The starting design is a helical minibinder of 92 residues that lays its second and third helices against a KTSC domain-containing protein from Flavobacterium.

Target sequence: MKIIVYILITFCLLGCNPTNCNKIPLTFKTYEQAVSVVEKSTFEFQEETTKSSSWIEDANYYSCDKKNGFLIIETSRQKYIHKDVPIKIWEEFNNSTSLGKYYNRNIKNKFQLYIEK

Starting design: MKKLKELFKKIFGQLLVKQGLNPEEIEFIIKDLATMAVKQKKINWTEEEVEEETRDYLEFKDFKPEIIEEFSKELKKNFKELMKEAKKELAQ

Predicted structure:
């Protein structure tokens, strides 16, 4: 009796985490749509940078599995989105001494999100 | 921010033209540089740190390497004047 109740309570708590990772499209028609969908979605793991630079104003990582995820960086003019970014890359970026230098060398022109043609 | 942007345009405007930017693009870059300078002065960065950050920004914007080097030279030459004006803007 008590073991069954324990299992049911534990199972319910695990199943009550409201993510919509299954509903995130595999492709997007525009970068603006991709940013909007990702920012409005609920992910298993989300982290905002605790650092800033004078031109990277914000950066956020969104992951369904804590292995790979979306990275969105924000400048004064626009947001840039990357797909399939390993969490190790996010951690190195977020802990770097220069966000801008790390981004240019390790992320820019990599992990590209391709727009549906 | 008007005086700071005018100073950046005075010092760097010809380099931005040489990079191939049109007037609208130049205004956007000037605004970014002025905003960055205020932030850099707020956190009291050294000339070396400011030069590195500016270089990384220009690389992000796909500036030609030779323009970035000329930009770095002008930045170092005018560093004190630029930071003095950024300080005035920060105080407002």
């Amino acid at each position: 009796m008590k073991i069954i109740v324990y299992i049911l309570i534990t199972f319910c708590l695990l199943g009550c985490n409201p993510t919509n990772c299954n509903k995130i499209p595999l492709t997007f028609k525009t970068y603006e749509q991709a940013v909007s969908v990702v920012e409005k979605s609920t992910f298993e793991f989300q982290e905002e940078t605790t650092k800033s630079s004078s031109w990277i104003e914000d950066a956020n990582y969104y992951s369904c599995d804590k292995k790979n995820g979306f990275l969105i960086i924000e400048t004064s003019r626009q947001k840039y989105i990357h797909k399939d970014v390993p969490i190790k890359i996010w951690e190195e970026f977020n802990n770097s001494t220069s966000l801008g230098k790390y981004y240019n060398r390790n992320i820019k022109n990599k992990f590209q999100l391709y727009i549906e043609k | 921010m008007k005086k700071l942007k005018e100073l950046f345009k005075k010092i760097f405007g010809q380099l931005l033209v040489k990079q191939g930017l049109n007037p609208e693009e130049i205004e956007f870059i000037i605004k970014d540089l002025a905003t960055m300078a205020v932030k850099q002065k707020k956190i009291n960065w050294t000339e070396e740190e400011v030069e590195e950050e500016t270089r990384d920004y220009l690389e992000f914007k796909d500036f030609k390497p030779e323009i970035i080097e000329e930009f770095s030279k002008e930045l170092k030459k005018n560093f004190k004047e630029l930071m003095k004006e950024a300080k005035k803007e920060l105080a407002q």

Every structure and every effect on binding described here comes from computation, with nothing measured.

The binder's second helix reaches target Arg77, Ser76, Ser54 and Trp55, all in loops, along with Glu57 in a strand. Its third helix also meets target Ser54 and Trp55, and extends across Thr75 and Tyr80 in strands, Gly100, Lys101, Tyr103 and Asn104 in a helical stretch, and Lys108 in a loop. Each trial makes replacements in the current lead, the best binder design so far, which at first is the starting design.

Trial 1 is Y57V, in the third helix, where binder Tyr57 packs against target Trp55. By the model, the variant is far less likely to bind. Valine still touches Trp55, so the contacts alone do not explain so large a drop. A short, branched side chain probably covers less of the indole than an aromatic ring does, and valine is also a poor helix former.

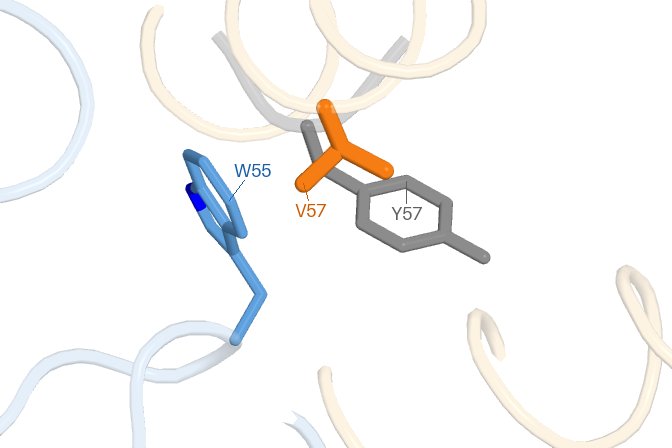
Y57V beside target Trp55, with the old side chain in gray, the new one in orange and target residues in blue. Each close-up shows one of several predicted models, with close polar atoms joined by dashes; a bond that most other predictions lack is treated as absent in the text.

Trial 2 combines E52R/E53M/F60E, all in the third helix. Binder Glu52 forms a salt bridge with target Lys101, Glu53 hydrogen-bonds to target Ser54, and Phe60 nestles among target Trp55, Thr75, Tyr80 and Tyr103. The predicted chance of binding falls steeply. The model cannot place this variant reliably, so there are no new contacts to read. Charge repulsion, lost hydrogen bonds and a carboxylate among aromatic rings could all contribute.

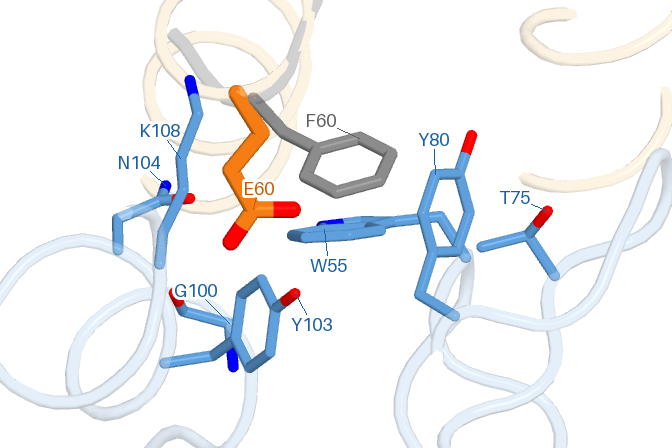
F60E, laid onto the earlier design's pose, with target Trp55, Thr75, Tyr80 and Tyr103.

In trial 3, F28E/D32T/E53M, the binder changes on two helices. Phe28 rests on target Arg77, Asp32 hydrogen-bonds to target Ser76, and Glu53 bonds to both the side chain and backbone of target Ser54. The model finds this design much less likely to bind. Glu28 gains a salt bridge to Arg77, but Thr32 only grazes the target, Met53 packs on Ser54 without hydrogen bonds, and binder Gln40 loses Ser54. The missing polar contacts are a plausible cause.

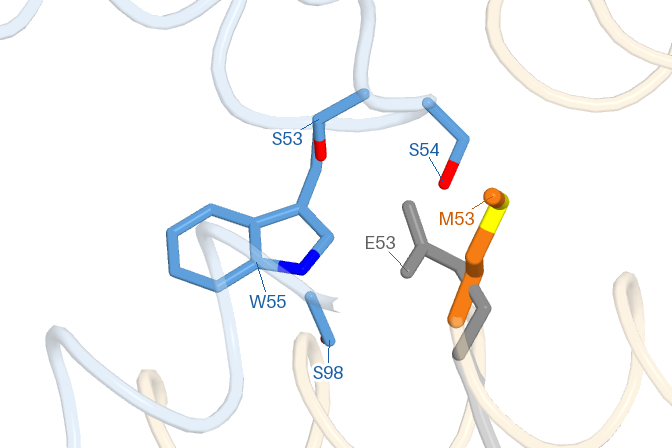
E53M near target Ser53, Ser54 and Trp55.

Trial 4 takes F28E alone, removing the binder ring that lies against target Arg77. The modelled likelihood of binding is about the same. Glu28 still packs on the arginine and hydrogen-bonds to it through the backbone. An aromatic ring seems dispensable here, and the previous loss more likely arose from D32T, E53M or the combination. The starting design remains the current lead.

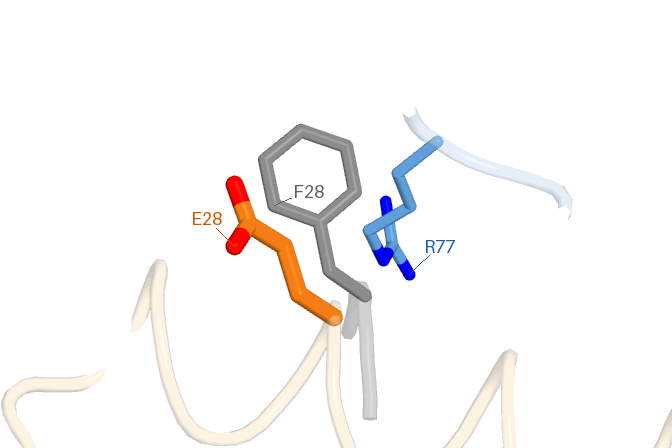
F28E beside target Arg77.

Trial 5, Q14D, moves to the first helix, where binder Gln14 has no lasting contact with the target. By the model, the variant is neither more nor less likely to bind. Asp14 also stays clear of the target, which probably explains the indifference, and it is not kept.

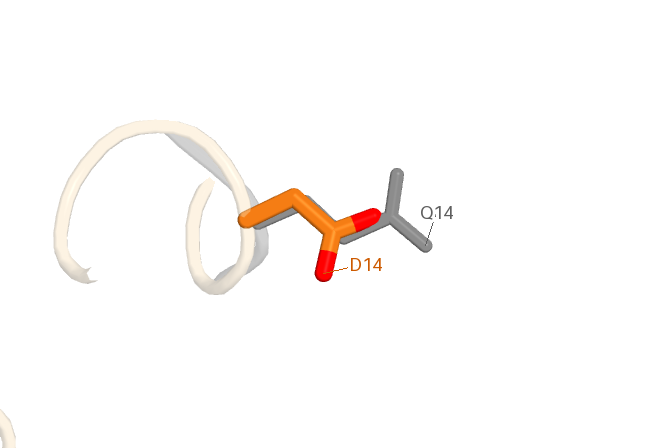
Q14D, with no target residue near enough to draw.

Trial 6 shortens three side chains of the third helix with E53D/E59D/F60L. Binder Glu53 holds target Ser54, the backbone of Glu59 bonds to target Lys108, and Phe60 sits in the target's aromatic cluster. Binding becomes far less likely in the model. Asp53 bonds to Ser54 and Trp55 but misses the Ser54 backbone, while Leu60 keeps Trp55 and Tyr80 but loses Thr75 and Tyr103. Asp59 adds a salt bridge to Lys108, though binder Asp56 loses its own to Lys101. Reach and shape may matter even when chemical character is conserved.

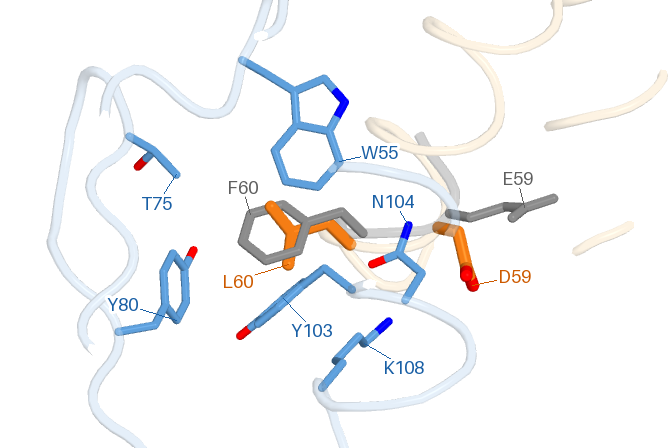
F60L and E59D with target Trp55, Thr75, Tyr80, Tyr103 and Lys108.

Trial 7 is D56S. In the third helix, binder Asp56 packs on target Gly100 and Lys101, forms a salt bridge with that lysine, and bonds through its backbone to target Asn104. The model rates the variant more likely to bind, and it becomes the current lead. Ser56 gives up Lys101 but keeps Gly100 and Asn104, and it now packs on and hydrogen-bonds to Trp55. Binder Glu53 also gains a bond to the Trp55 backbone, and binder Trp45 meets target Ser52. A small hydroxyl group probably suits the space beside the indole better than a carboxylate, which is costly to strip of water.

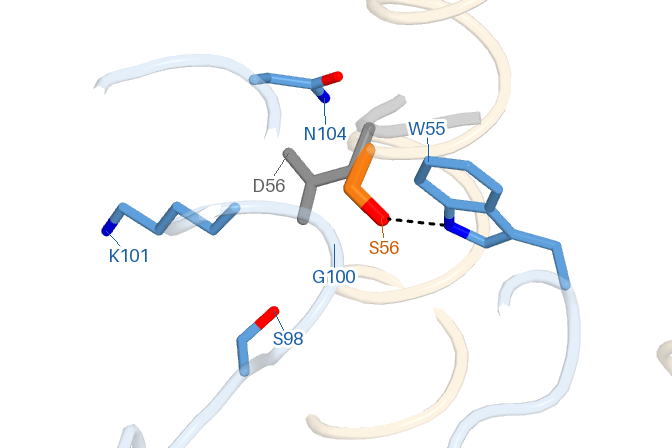
D56S among target Trp55, Gly100, Lys101 and Asn104.

Trial 8, D62T, alters the loop after the third helix, where binder Asp62 pairs with target Lys108. The predicted chance of binding hardly moves, and the current lead stays. Thr62 makes no steady contact, and the backbone bond from binder Phe60 to Lys108 disappears too. The salt bridge appears to contribute little, as is common where water competes for both charges.

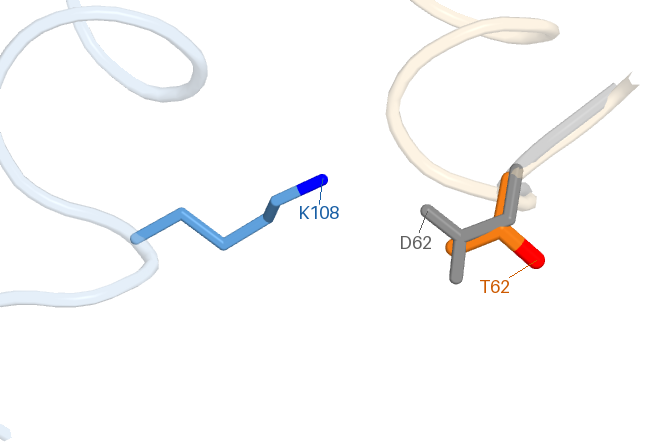
D62T near target Lys108.

In trial 9, M36W replaces the second-helix methionine that lies on target Ser54 and Trp55. This variant is less likely to bind, by the model. Trp36 keeps both contacts and adds a hydrogen bond to the Ser54 backbone, but binder Lys39 and Gln40 both lose their hold on that serine. The rigid, bulky ring may crowd out neighbours that a flexible methionine accommodates.

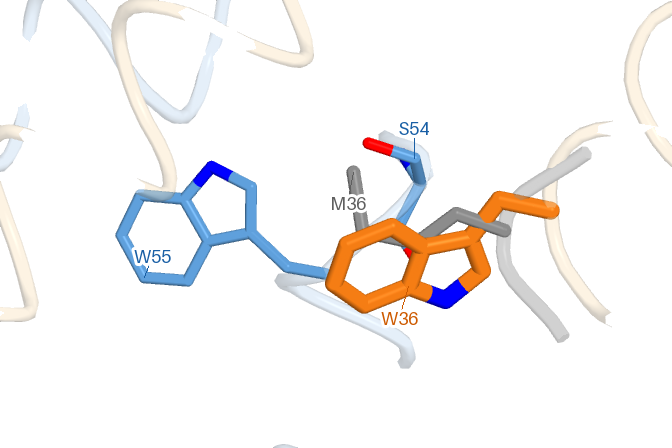
M36W against target Ser54 and Trp55.

Trial 10, S56T, adds a methyl group to the binder serine that touches target Trp55, Gly100 and Asn104. The model sees about the same likelihood of binding. Thr56 preserves these contacts, including the hydrogen bond to Trp55, and also packs on Lys101. This supports the idea that a small hydroxyl side chain is what fits here. Serine stays in the current lead.

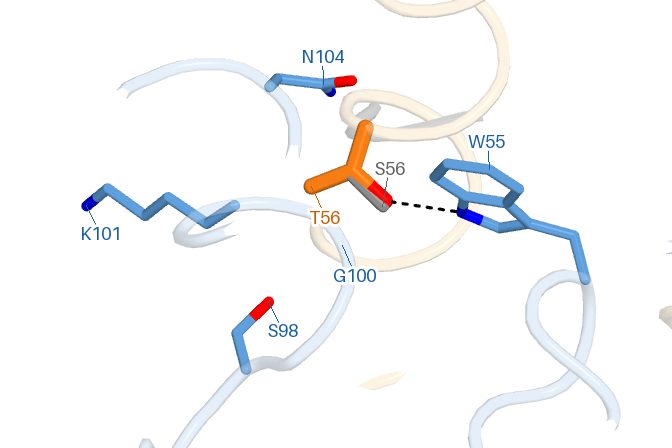
S56T with target Trp55, Gly100, Lys101 and Asn104.

Trial 11 brings together F28E/K31E/W45F. On the second helix, binder Phe28 packs on target Arg77 and bonds to it through the backbone, while Lys31 just brushes it. Binder Trp45, in a loop, rests on target Ser52. By the model this design is more likely to bind, and all three replacements pass into the current lead.

Glu28 keeps the old contacts, Glu31 remains at the fringe, and Phe45 no longer touches the target steadily. Binder Asp32 now forms a salt bridge with Arg77, while Glu52 loses its bridge to Lys101 and Glu53 rearranges its contacts with the serine loop. A more negative surface facing the arginine may be the benefit. However, F28E alone made little difference earlier and the other two are not tested singly, so no one replacement earns the credit.

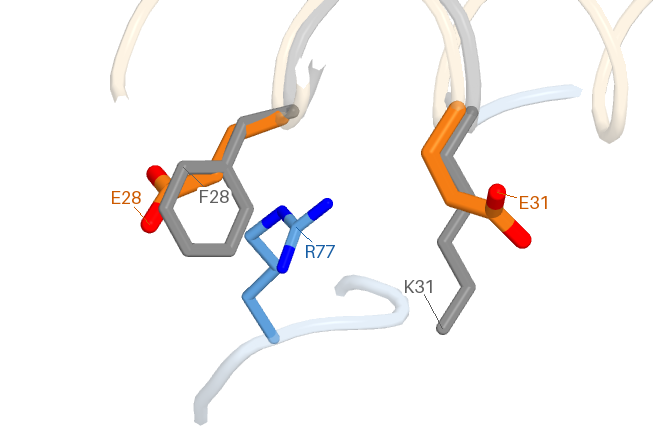
F28E and K31E near target Arg77.

Trial 12 is E28R/D32Q/F60S. Binder Glu28 and Asp32 both engage target Arg77, and Phe60 packs on target Trp55, Thr75, Tyr80, Tyr103 and Lys108. The modelled chance of binding drops sharply. Arg28 sets a positive charge beside Arg77, and Gln32 trades the salt bridge for a hydrogen bond to Ser76. Ser60 keeps its backbone bond to Lys108 but packs only on Trp55. Both the repulsion and the vacated aromatic site are reasonable suspects.

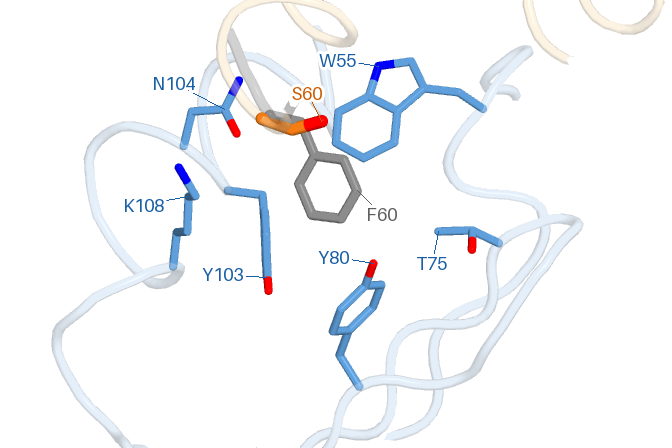
F60S with target Trp55, Thr75, Tyr80, Tyr103 and Lys108.

Trial 13 makes E28D/E53L/S56T. Binder Glu28 lies on target Arg77, Glu53 hydrogen-bonds to target Ser53, Ser54 and Trp55, and Ser56 bonds to Trp55. The result is far less likely to bind, according to the model. Asp28 adds a salt bridge to Arg77 and Thr56 retains the bond to Trp55, but Leu53 scarcely reaches the loop. Since S56T was tolerated earlier, suspicion falls mainly on leucine, whose side chain offers nothing to the serine hydroxyls.

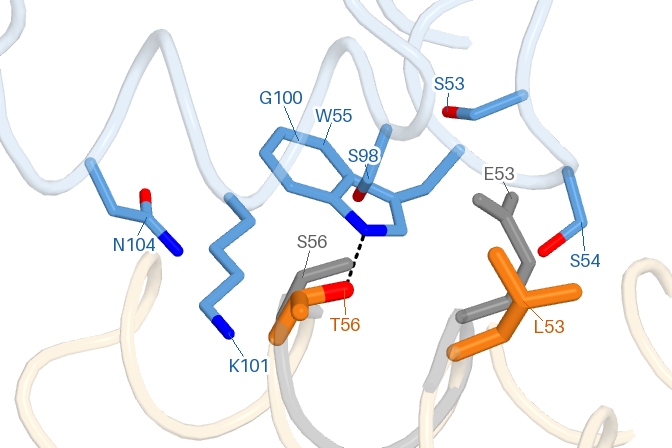
S56T and E53L with target Ser53, Ser54, Trp55 and Lys101.

Trial 14, F12Y, adds a hydroxyl to binder Phe12, a first-helix residue with no persistent target contact. The likelihood of binding is essentially unchanged in the model. Tyr12 likewise makes none, so the interface probably does not feel the replacement, and it is not carried forward.

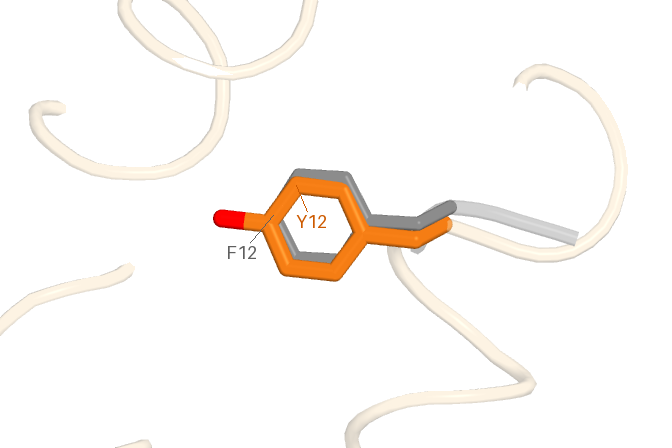
F12Y, with no target residue close enough to show.

Trial 15 is E31D/E53N/E59L. Binder Glu31 skims target Arg77, Glu53 bonds along the target's serine loop, and Glu59 bonds to target Lys108 through its backbone. The model judges the variant less likely to bind. Asp31 and Leu59 behave much like their predecessors, whereas Asn53 merely packs on Ser54, and binder Gln40 loses its hydrogen bond there. Polarity alone may be insufficient at position 53, where glutamate supplies both length and charge.

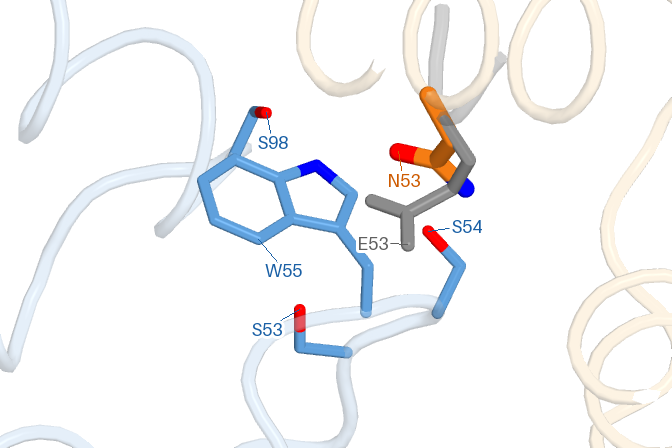
E53N beside target Ser53, Ser54 and Trp55.

Trial 16, K39R, changes a second-helix lysine that packs on target Ser54. By the model, the variant is about as likely to bind as the current lead. Arg39 hydrogen-bonds to the backbone of target Ser53 and packs on Ser54 and Glu57, while binder Phe60 loses touch with Thr75. The gains and the loss may offset each other, and lysine is retained.

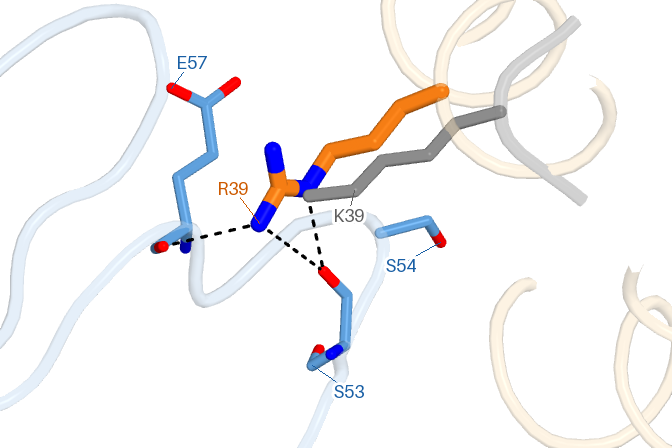
K39R with target Ser53, Ser54 and Glu57.

The best design overall comes from trial 11 and carries F28E/K31E/W45F/D56S. The model places it confidently on the target and finds it far more likely to bind than the starting design.

Final design: MKKLKELFKKIFGQLLVKQGLNPEEIEEIIEDLATMAVKQKKINFTEEEVEEETRSYLEFKDFKPEIIEEFSKELKKNFKELMKEAKKELAQ

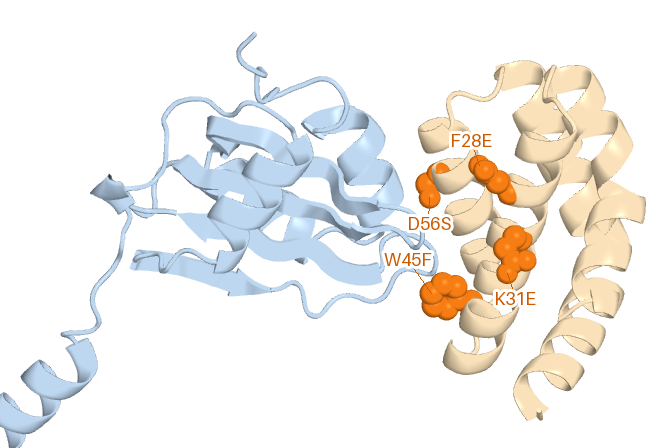
The whole final complex, with the target in pale blue, the binder in pale orange and the side chains that differ from the start as orange spheres.

The predictions favor a binder built around target Trp55 and the serines beside it. At binder position 56 they prefer a small hydroxyl side chain, serine or threonine, to aspartate. Tyr57 and the flexible Met36 pack on the same tryptophan, and valine at 57 and tryptophan at 36 are to be avoided. Glu53, supported by Gln40, supplies hydrogen bonds to the serine loop, and Phe60 fills the site formed by target Trp55, Thr75, Tyr80 and Tyr103. Every variant that changes Glu53 or Phe60 fares worse, although always alongside other replacements, so shortening either or altering its character looks risky.

Facing target Arg77, the predictions lean toward acidic residues at binder positions 28, 31 and 32 and away from positive charge, again on evidence from combinations. Salt bridges to target Lys101 and Lys108 appear expendable, binder position 39 accepts lysine or arginine, and the first-helix positions tried have little modelled effect.